# Building a Binder for a GntR-Family Regulator, One Swap at a Time

The target is a transcriptional regulator of the GntR family, a large group of bacterial DNA-binding proteins; the sequence used here may be one domain of it.

Target sequence: MNAKAGAATAKKPLKDDADLDTRIYQSIFDGVLNHRLTPGTKLPEPELCQLFGVGRAVVRRVLEKLAYDGIVVLRPNKGAVIAEPTPEETREIFEARRSVERMLVELAVQRANAKDIKALRQQLASEHEAMHRFDQPSWATLASGFHMRIAALAGNSILQNYLKELVSRCSLIVGVYEPPGHAPCEHAEHAAIVDCIEARDAAGAMAHMEAHLRDLEERIETSRMRGEKSLGQLLGITASVTPNRAPTWK

The binder is a 69-residue minibinder with two helices and a small four-stranded sheet.

Starting design: MNEINKEQLKALEKYLKENPEYKEILDEELEIVYEIPNYLYILTEDYMISIFYSKWYDTIKIAVLKKYR

Folding the sequences together gives this model.
Amino acid sequence: MNAKAGAATAKKPLKDDADLDTRIYQSIFDGVLNHRLTPGTKLPEPELCQLFGVGRAVVRRVLEKLAYDGIVVLRPNKGAVIAEPTPEETREIFEARRSVERMLVELAVQRANAKDIKALRQQLASEHEAMHRFDQPSWATLASGFHMRIAALAGNSILQNYLKELVSRCSLIVGVYEPPGHAPCEHAEHAAIVDCIEARDAAGAMAHMEAHLRDLEERIETSRMRGEKSLGQLLGITASVTPNRAPTWK
Amino acid sequence: MNEINKEQLKALEKYLKENPEYKEILDEELEIVYEIPNYLYILTEDYMISIFYSKWYDTIKIAVLKKYR
């Protein structure tokens, strides 16, 4: 019985399988895209069933689709966990992003109007505020949103959908491995891209987007190597080589 | 500290001398709070500084953010 629903507006039940599957998929996908769902986060089937008000068959179908798309890893009889791309998958994701986003930013240069440029400047202002407040969750959401906003301006829904998948997979790594203090550099990179779009400089926009994505990949790769366990750590030997402390400036 | 991080600090010093709005940082004590190859995150009394060396482009990028007082 819906006894508590009198105090809160009850949500409309999902109607059919395709609509239901798509809405659940998008909810999880957006959680990854916006850095709320991180690698290793568990997605137990019973909790998903309860949260979305759906049966086990629906949740399994959605989790299988997410697994096929590389967003989750299925665990036998345990539901799923949010995936962590391997170093090779990460390299391939960035390779694909550079190709797709080069095309998208070129189209955005051609198609953005004055209202669109104003919206991009508002995006940059929001990034600046989140950065100054040290609001990493907001900044992470805005950083992913920057790329998706440019993709929307490009006006090619096929490429936009490809990018959404790539950015979501990339978000699985960026939130874990991007070093502290990164936002000012990334914000400056975003601003340089917007400057090129406003100036209708397609070659410049493409070059700045490529540089941004290569620099992002390089920071993540270097940070990831710092975090890898040594053999001594894996064997429980405490006398392993210890990373150097940050040196003092003198 | 590796050779790349030393080059990053040299690049920071040059950058600060060339940008008068940040000149006061030259007189402040730097605290390196995060260090990996190609990346340094540094705090001073009034500033947060990040320095990234891009191997692909052979360039150093510096970002300086003044703390709100």

The starting design leans on the target mostly through its sheet and the loops between strands. Tyr34, Ile36, Tyr39 and Tyr41 cover a stretch of the target running from Pro179 to His182 and across to Arg219, Thr222, Ser223 and Arg226. Further along, Phe52, Ser54, Lys55 and Lys61 sit among the acidic residues Glu189, Asp215 and Glu218, while Met48 and Leu65 reach Phe134, Met131 and His132.

Everything below, structures and binding outcomes alike, comes from computation, not from the bench. Each variant is compared with the parent, meaning the best design up to that point, and replaces it only if predicted to bind better.

## Y39Q, K61Y and L65K

In the parent, the side chain of Tyr39 (strand 2) packed against the target's Pro179 and Arg219 and hydrogen-bonded to the backbone of Pro180, Gly181 and His182. Lys61 (strand 4) made salt bridges with Glu189 and Asp215, and nearby Leu65 packed on Met131, His132 and Pro184. Consider Y39Q, K61Y and L65K together: relative to the parent, predicted affinity was greatly lowered, and the parent stayed. The model found no reliable placement for the new side chains. Losing a positive charge beside two acids probably hurt, but the three effects can't be separated.

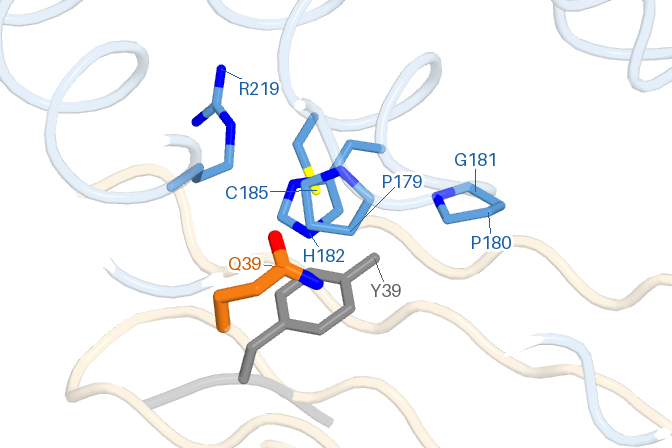
Close-up of Y39Q, with the old side chain in gray, the new one in orange and target residues including Pro179, Gly181, His182 and Arg219 in blue. These views use one predicted model apiece and draw its polar contacts as dashes; the text goes by what most predictions agree on, which may be fewer bonds.

## Y41F

Tyr41, also on strand 2, packed on the target's Pro180 and Gly181. Y41F removes only its hydroxyl. Predicted affinity for the target was maintained, about level with the parent, which was kept. Phe41 packed on the same two residues. The aromatic ring, rather than the hydroxyl, seems to be what matters here.

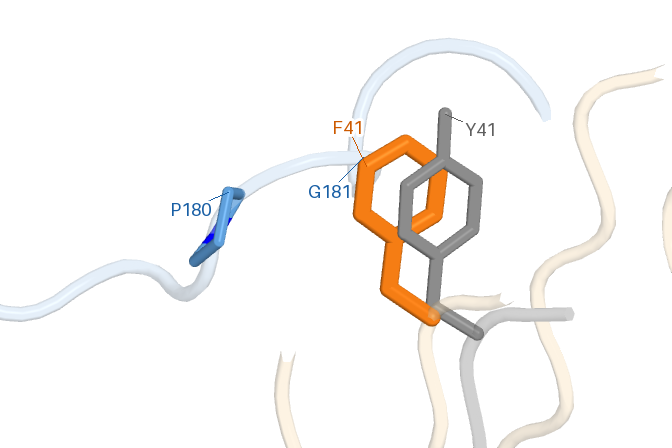
Close-up of Y41F beside the target's Pro180 and Gly181.

## S50E, F52Y and K61R

Ser50 (strand 3) sat lightly against the target's Gly181 and Cys185. Phe52, on the same strand, packed on Asp215, Glu218 and Arg219, and Lys61 held its salt bridges with Glu189 and Asp215. For this binder, S50E, F52Y and K61R in combination were predicted to hinder binding badly, so the parent carried on. None of the three new side chains could be placed with confidence. K61R keeps the positive charge, so charge loss can't be the explanation, and the contacts don't say which swap was to blame.

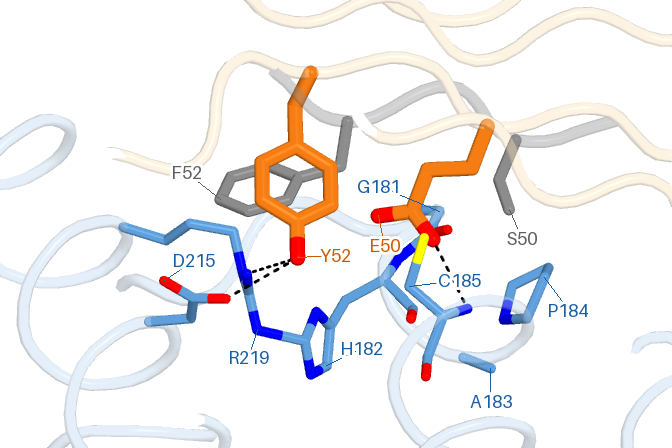
Close-up of S50E and F52Y, with target residues including Gly181, Cys185, Asp215 and Arg219.

## L30Y, Y39M and Y53H

Leu30, in a loop, packed on the target's Trp249. Tyr39 had its packing and backbone hydrogen bonds as before, and Tyr53 (strand 3) only grazed Glu218. Given L30Y, Y39M and Y53H, the model expected diminished binding, and the parent stayed. It offered no trustworthy position for the new residues. Methionine has no hydroxyl to replace Tyr39's hydrogen bonds, which may have contributed, though the other two swaps cloud the picture.

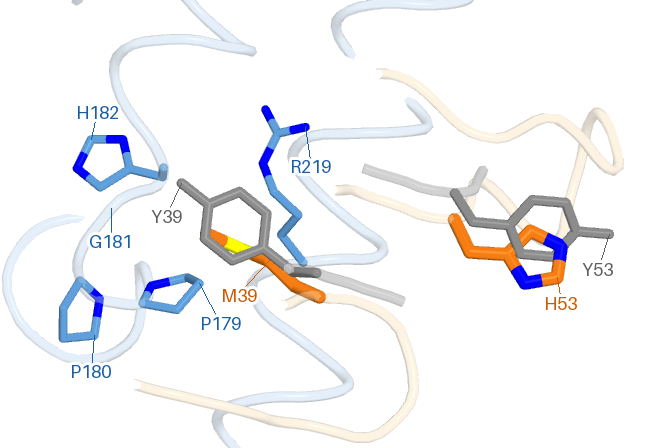
Close-up of Y39M and Y53H, with target residues including Pro179, Gly181, His182 and Arg219.

## I36Q

Ile36 (strand 1) packed on the target's Thr222, Ser223 and Arg226. I36Q puts a polar side chain of similar reach in its place. Once it was made, the predicted interaction with the target was undermined, and the parent was retained. Gln36 hydrogen-bonded to Ser223, but Tyr34 lost its own hydrogen bond to that residue. The likely reading is that one polar contact was traded for another while hydrophobic packing was given up. Small gains at Pro37 and Tyr68 didn't make up the difference.

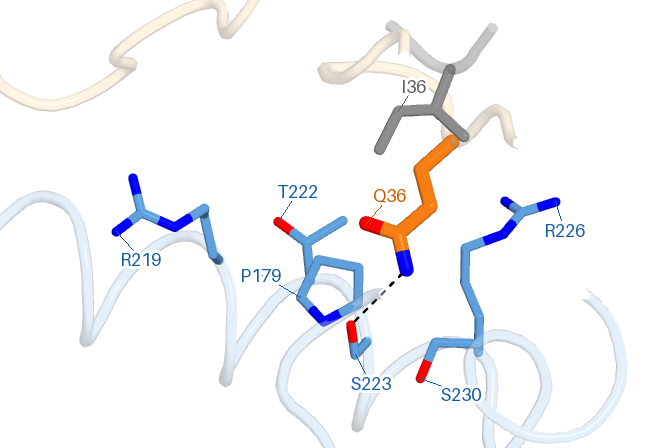
Close-up of I36Q, with target residues including Thr222, Ser223 and Arg226.

## I36A, K55R and Y68E

Here the same Ile36 became alanine. Lys55, in a loop, packed on the target's Glu218 and hydrogen-bonded to it through its backbone, while Tyr68, near the C-terminus, packed on His132. Binding verdict for I36A, K55R and Y68E: predicted to improve, making this the new parent. The whole pose shifted. Ala36 kept only Arg226, Glu68 still packed on His132, and Arg55 added a salt bridge with Glu218. That opposite-charge pairing may have helped, but no variant isolates it from the other swaps.

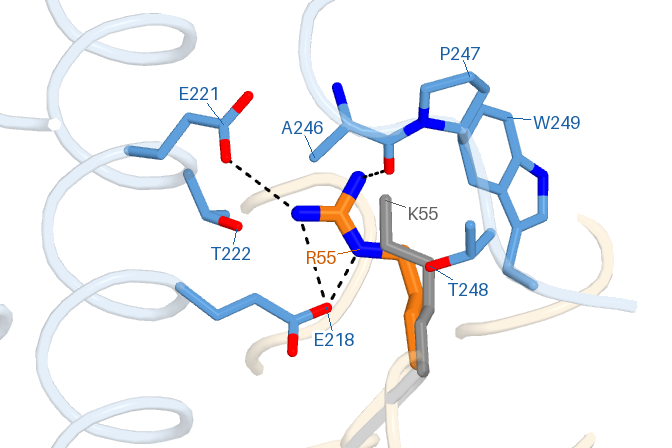
Close-up of K55R, with target residues including Glu218, Thr222, Pro247 and Trp249.

## E35Y, Y41Q and L65Y

In the new parent, the backbone of Glu35 (strand 1) hydrogen-bonded to the target's Arg226. Tyr41 still packed on Pro180 and Gly181, and Leu65 now reached Phe134 as well as Met131, His132 and Pro184. Consider E35Y, Y41Q and L65Y: against the parent, predicted affinity was much reduced, and the parent held. The new side chains had no dependable placement. Y41Q swaps an aromatic ring for a polar chain, a plausible cost, but E35Y and L65Y changed alongside it.

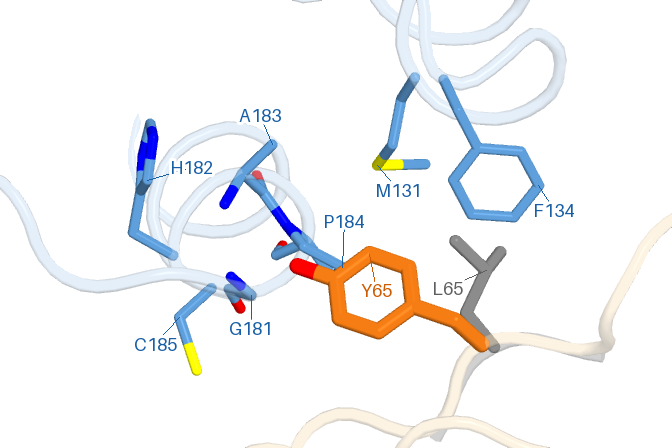
Close-up of L65Y, with the variant laid onto the earlier design's pose and target residues including Met131, Phe134 and Pro184.

## Y39L, Y41N and M48V

Tyr39 and Tyr41 were in their familiar places along the target's Pro179 to His182 stretch, and Met48 (strand 3) packed on Phe134. With Y39L, Y41N and M48V, predicted affinity for the target worsened sharply, leaving the parent in place. Again, the model couldn't settle the altered residues. Both strand 2 tyrosines lost their aromatic rings at once, and Leu39 can't hydrogen-bond through its side chain. Either could be responsible.

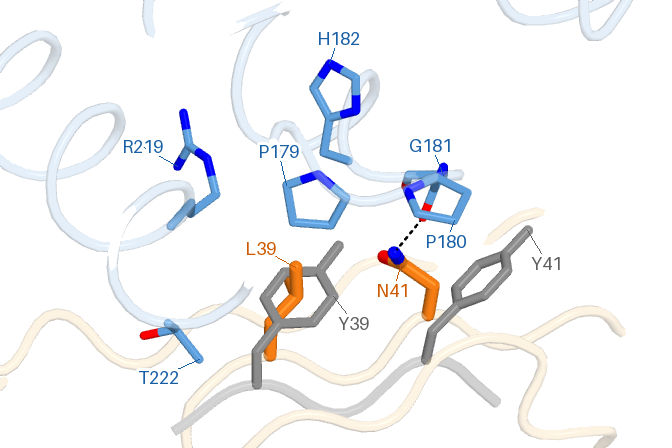
Close-up of Y39L and Y41N, with target residues including Pro179, Pro180, Gly181 and Arg219.

## M48K, Y57R and A63S

Met48 packed on the target's Phe134, Tyr57 (a loop residue) on Ala211 and Arg214, and Ala63 (strand 4) on Pro184. For this binder, M48K, Y57R and A63S together were predicted to help binding, and the variant became the parent. Lys48 and Ser63 kept their neighbors. Arg57 formed a salt bridge with Asp215, and Trp56 gained a hydrogen bond to the same residue. Placing positive charge by Asp215, and no longer crowding a tyrosine against Arg214, may be part of the gain, though the swaps came as a set.

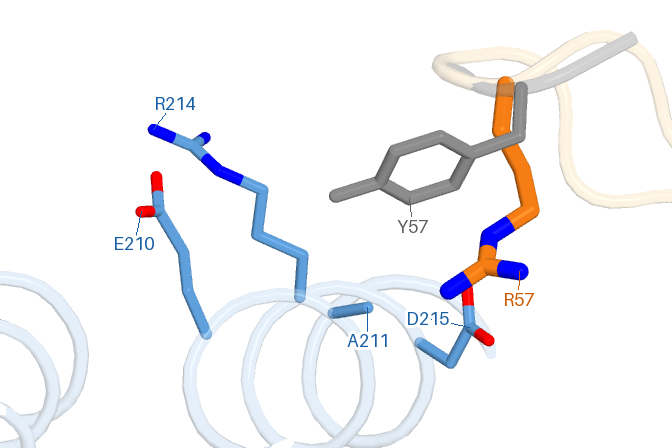
Close-up of Y57R, with target residues Glu210, Ala211, Arg214 and Asp215.

## I25G, K48N and R57G

Ile25 (helix 2) just brushed the target's Trp249, Lys48 packed on Phe134, and Arg57 held its salt bridge with Asp215. Given I25G, K48N and R57G, the model expected far weaker binding, and the parent remained. No clear placement emerged for the new residues. R57G removes a charged partner for Asp215, which probably cost something, but glycine in a helix can also disturb the fold.

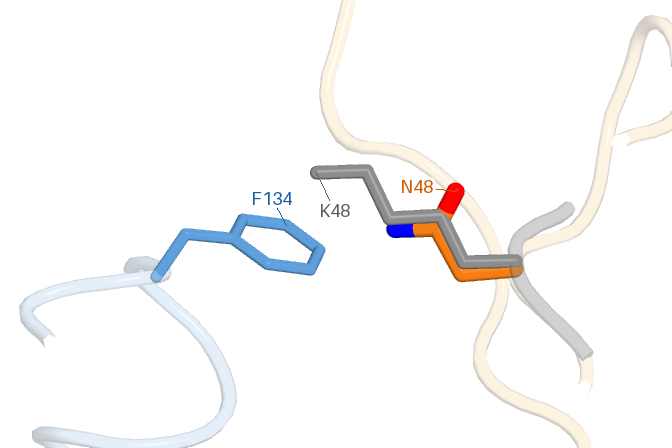
Close-up of K48N, with the variant laid onto the earlier design's pose and the target's Phe134 shown.

## N5H

Asn5 sits on helix 1 and had no lasting contact with the target. Once N5H was made, the predicted interaction was strengthened, and the variant became the parent. His5 made no lasting contact either, so the contacts don't explain the gain.

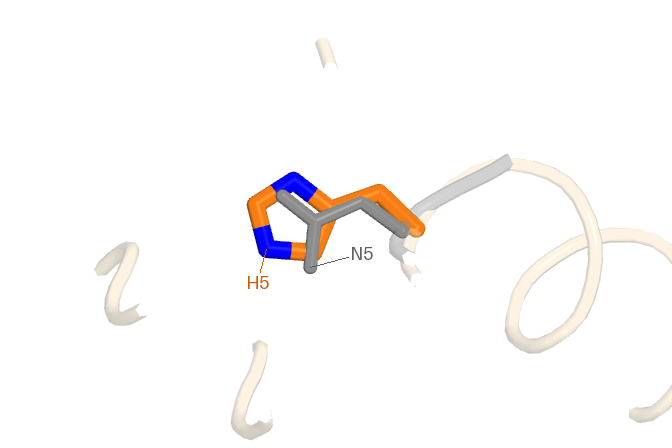
Close-up of N5H, where no target residue is close enough to be drawn.

## L30F, K48L and F52Y

Leu30 packed on the target's Trp249, Lys48 on Phe134, and Phe52 on Asp215, Glu218 and Arg219. Binding verdict for L30F, K48L and F52Y: predicted to be much worse, so the parent stood. The model gave no firm position for any of them. F52Y adds a hydroxyl to a ring in close packing, which might not be tolerated, but the swap was not seen alone.

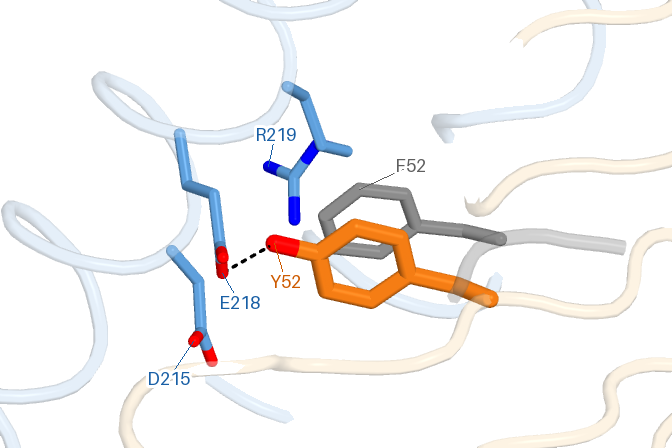
Close-up of F52Y, with target residues Asp215, Glu218 and Arg219.

## Y41F, on the newer parent

This is the earlier swap in a changed background. Tyr41 still packed on the target's Pro180 and Gly181. Relative to the parent, predicted affinity was neither raised nor lowered to any real degree, and the parent was kept. Phe41 held both neighbors, and Leu9 on helix 1 picked up packing on Pro247. As before, the ring appears to be enough.

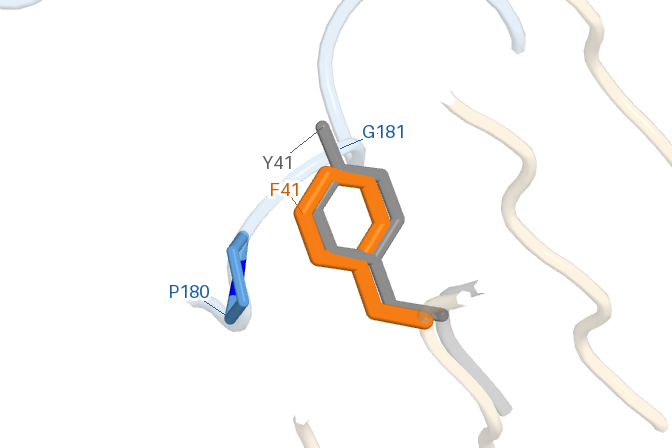
Close-up of Y41F in the newer parent, beside the target's Pro180 and Gly181.

## L9A, E13S and A36G

Leu9 (helix 1) lay at the edge of the target's Trp249, Glu13 packed on that tryptophan, and Ala36 packed on Thr222 and Arg226. With L9A, E13S and A36G, predicted affinity dropped heavily, and the parent was retained. Ala9 and Ser13 lost the target altogether, and Gly36 met its neighbors only faintly. The backbone hydrogen bond from Asn38 to Thr222 also went. Smaller side chains leave less surface to pack, a likely cause across the set.

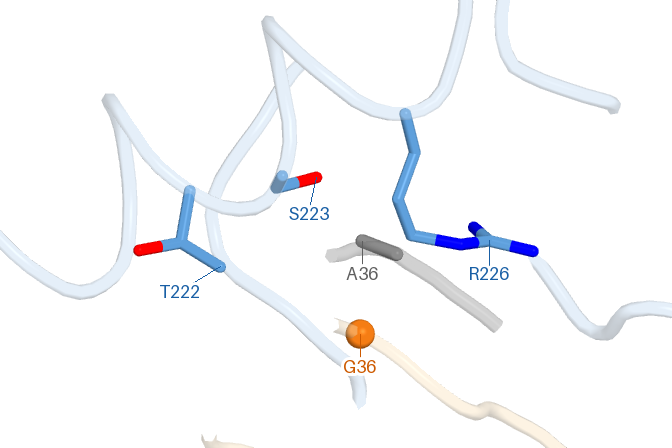
Close-up of A36G, with target residues Thr222, Ser223 and Arg226.

## M1W

Met1, at the loose N-terminus, came only marginally near the target's Asn244. For this binder, M1W was predicted to be binding-neutral, and it was not carried forward. Trp1 found no stable partner, so its large ring probably had nothing to pack on. Light packing by Pro37 on Thr222 and Ser50 on Gly181 was lost, with little predicted effect.

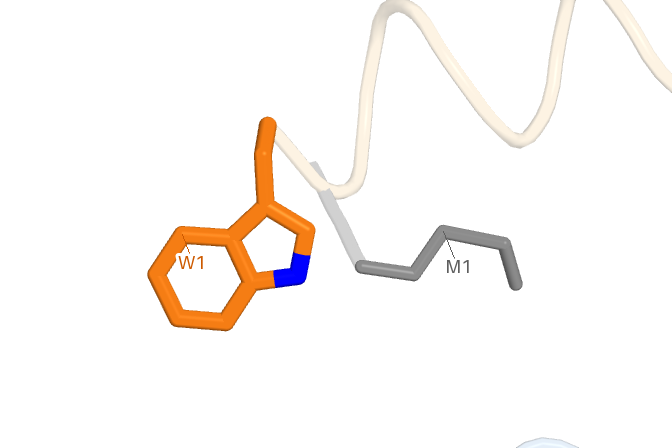
Close-up of M1W, with the old binder laid onto the new pose and no target residue close enough to be drawn.

## K48H

Lys48 packed on the target's Phe134. Given K48H, the model expected binding essentially unaltered, and the parent stayed. His48 packed on Phe134 too, which may be why little changed. Lys61 now lay near the like-charged Arg219, and Pro37 lost its packing on Thr222.

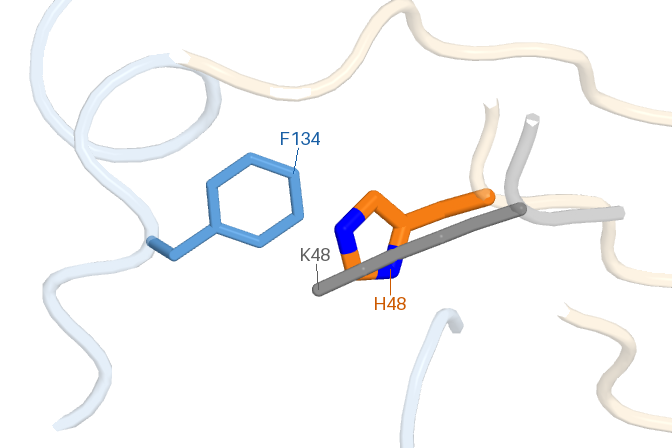
Close-up of K48H beside the target's Phe134.

## S54R

Ser54 (strand 3) hydrogen-bonded to the target's Asp215. S54R replaces it with a long, positively charged side chain. Once it was made, the predicted interaction with the target was strengthened, and the variant became the parent. Arg54 packed on Asp215 and formed a salt bridge with it, while Arg57 gave up its own. Trp56 gained a backbone hydrogen bond to Glu218. Trading a neutral partner for a charged one is the likely benefit.

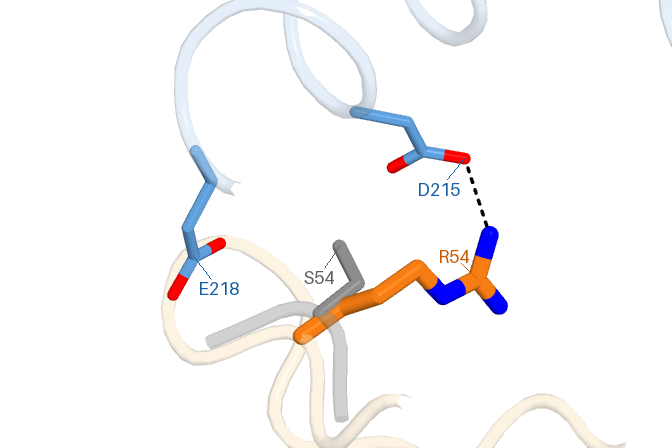
Close-up of S54R, with target residues Asp215 and Glu218.

## The best design

The S54R variant finished as the overall best, predicted to bind far more strongly than the starting design. It carries N5H, I36A, M48K, S54R, K55R, Y57R, A63S and Y68E.

Final design: MNEIHKEQLKALEKYLKENPEYKEILDEELEIVYEAPNYLYILTEDYKISIFYRRWRDTIKISVLKKER

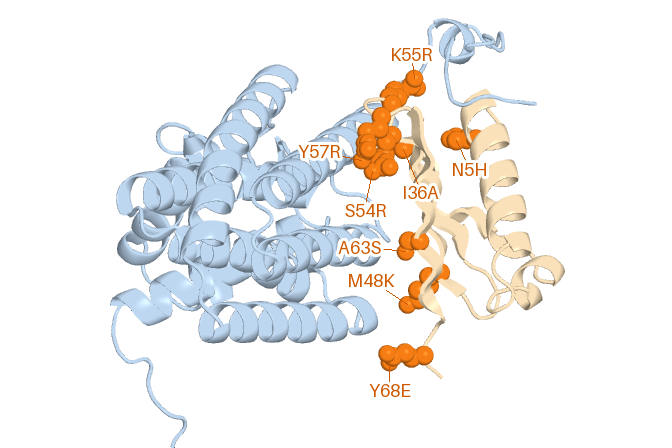
The whole final complex, with the target in pale blue, the binder in pale orange and the side chains that differ from the start as orange spheres.

## What this target wants from a binder

The predictions favor positive charge around the target's acidic residues. Arg54 pairs with Asp215, Lys61 with Glu189 and Asp215, and Arg55 lies against Glu218. S54R is the clearest case, since it was made alone. Lys61 looks worth keeping: tyrosine and even arginine there came with large predicted losses, though always beside other swaps.

Along Pro179 to His182, they favor aromatic side chains. Tyr39 both packs and hydrogen-bonds, and every variant replacing it, with glutamine, methionine or leucine, fell, though never by that swap alone. At position 41 the ring matters more than the hydroxyl: phenylalanine was neutral twice, while glutamine and asparagine appeared only in variants that fell.

Position 36, facing Thr222 and Arg226, suits a small nonpolar side chain such as alanine. Glutamine was worse on its own, and glycine appeared in a weaker set. Phe52 and Leu65 are best left as hydrophobic anchors, with the caution that their replacements were never isolated. Position 48 is more forgiving, as lysine and histidine both pack on Phe134 and scored about alike.

What to avoid, then, is stripping charge from the acidic patch, putting polar chains where rings or small nonpolar groups pack, and trimming helix 1 near Trp249, though that last lesson rests on a combined variant. N5H is a reminder that some predicted gains have no visible cause at the interface.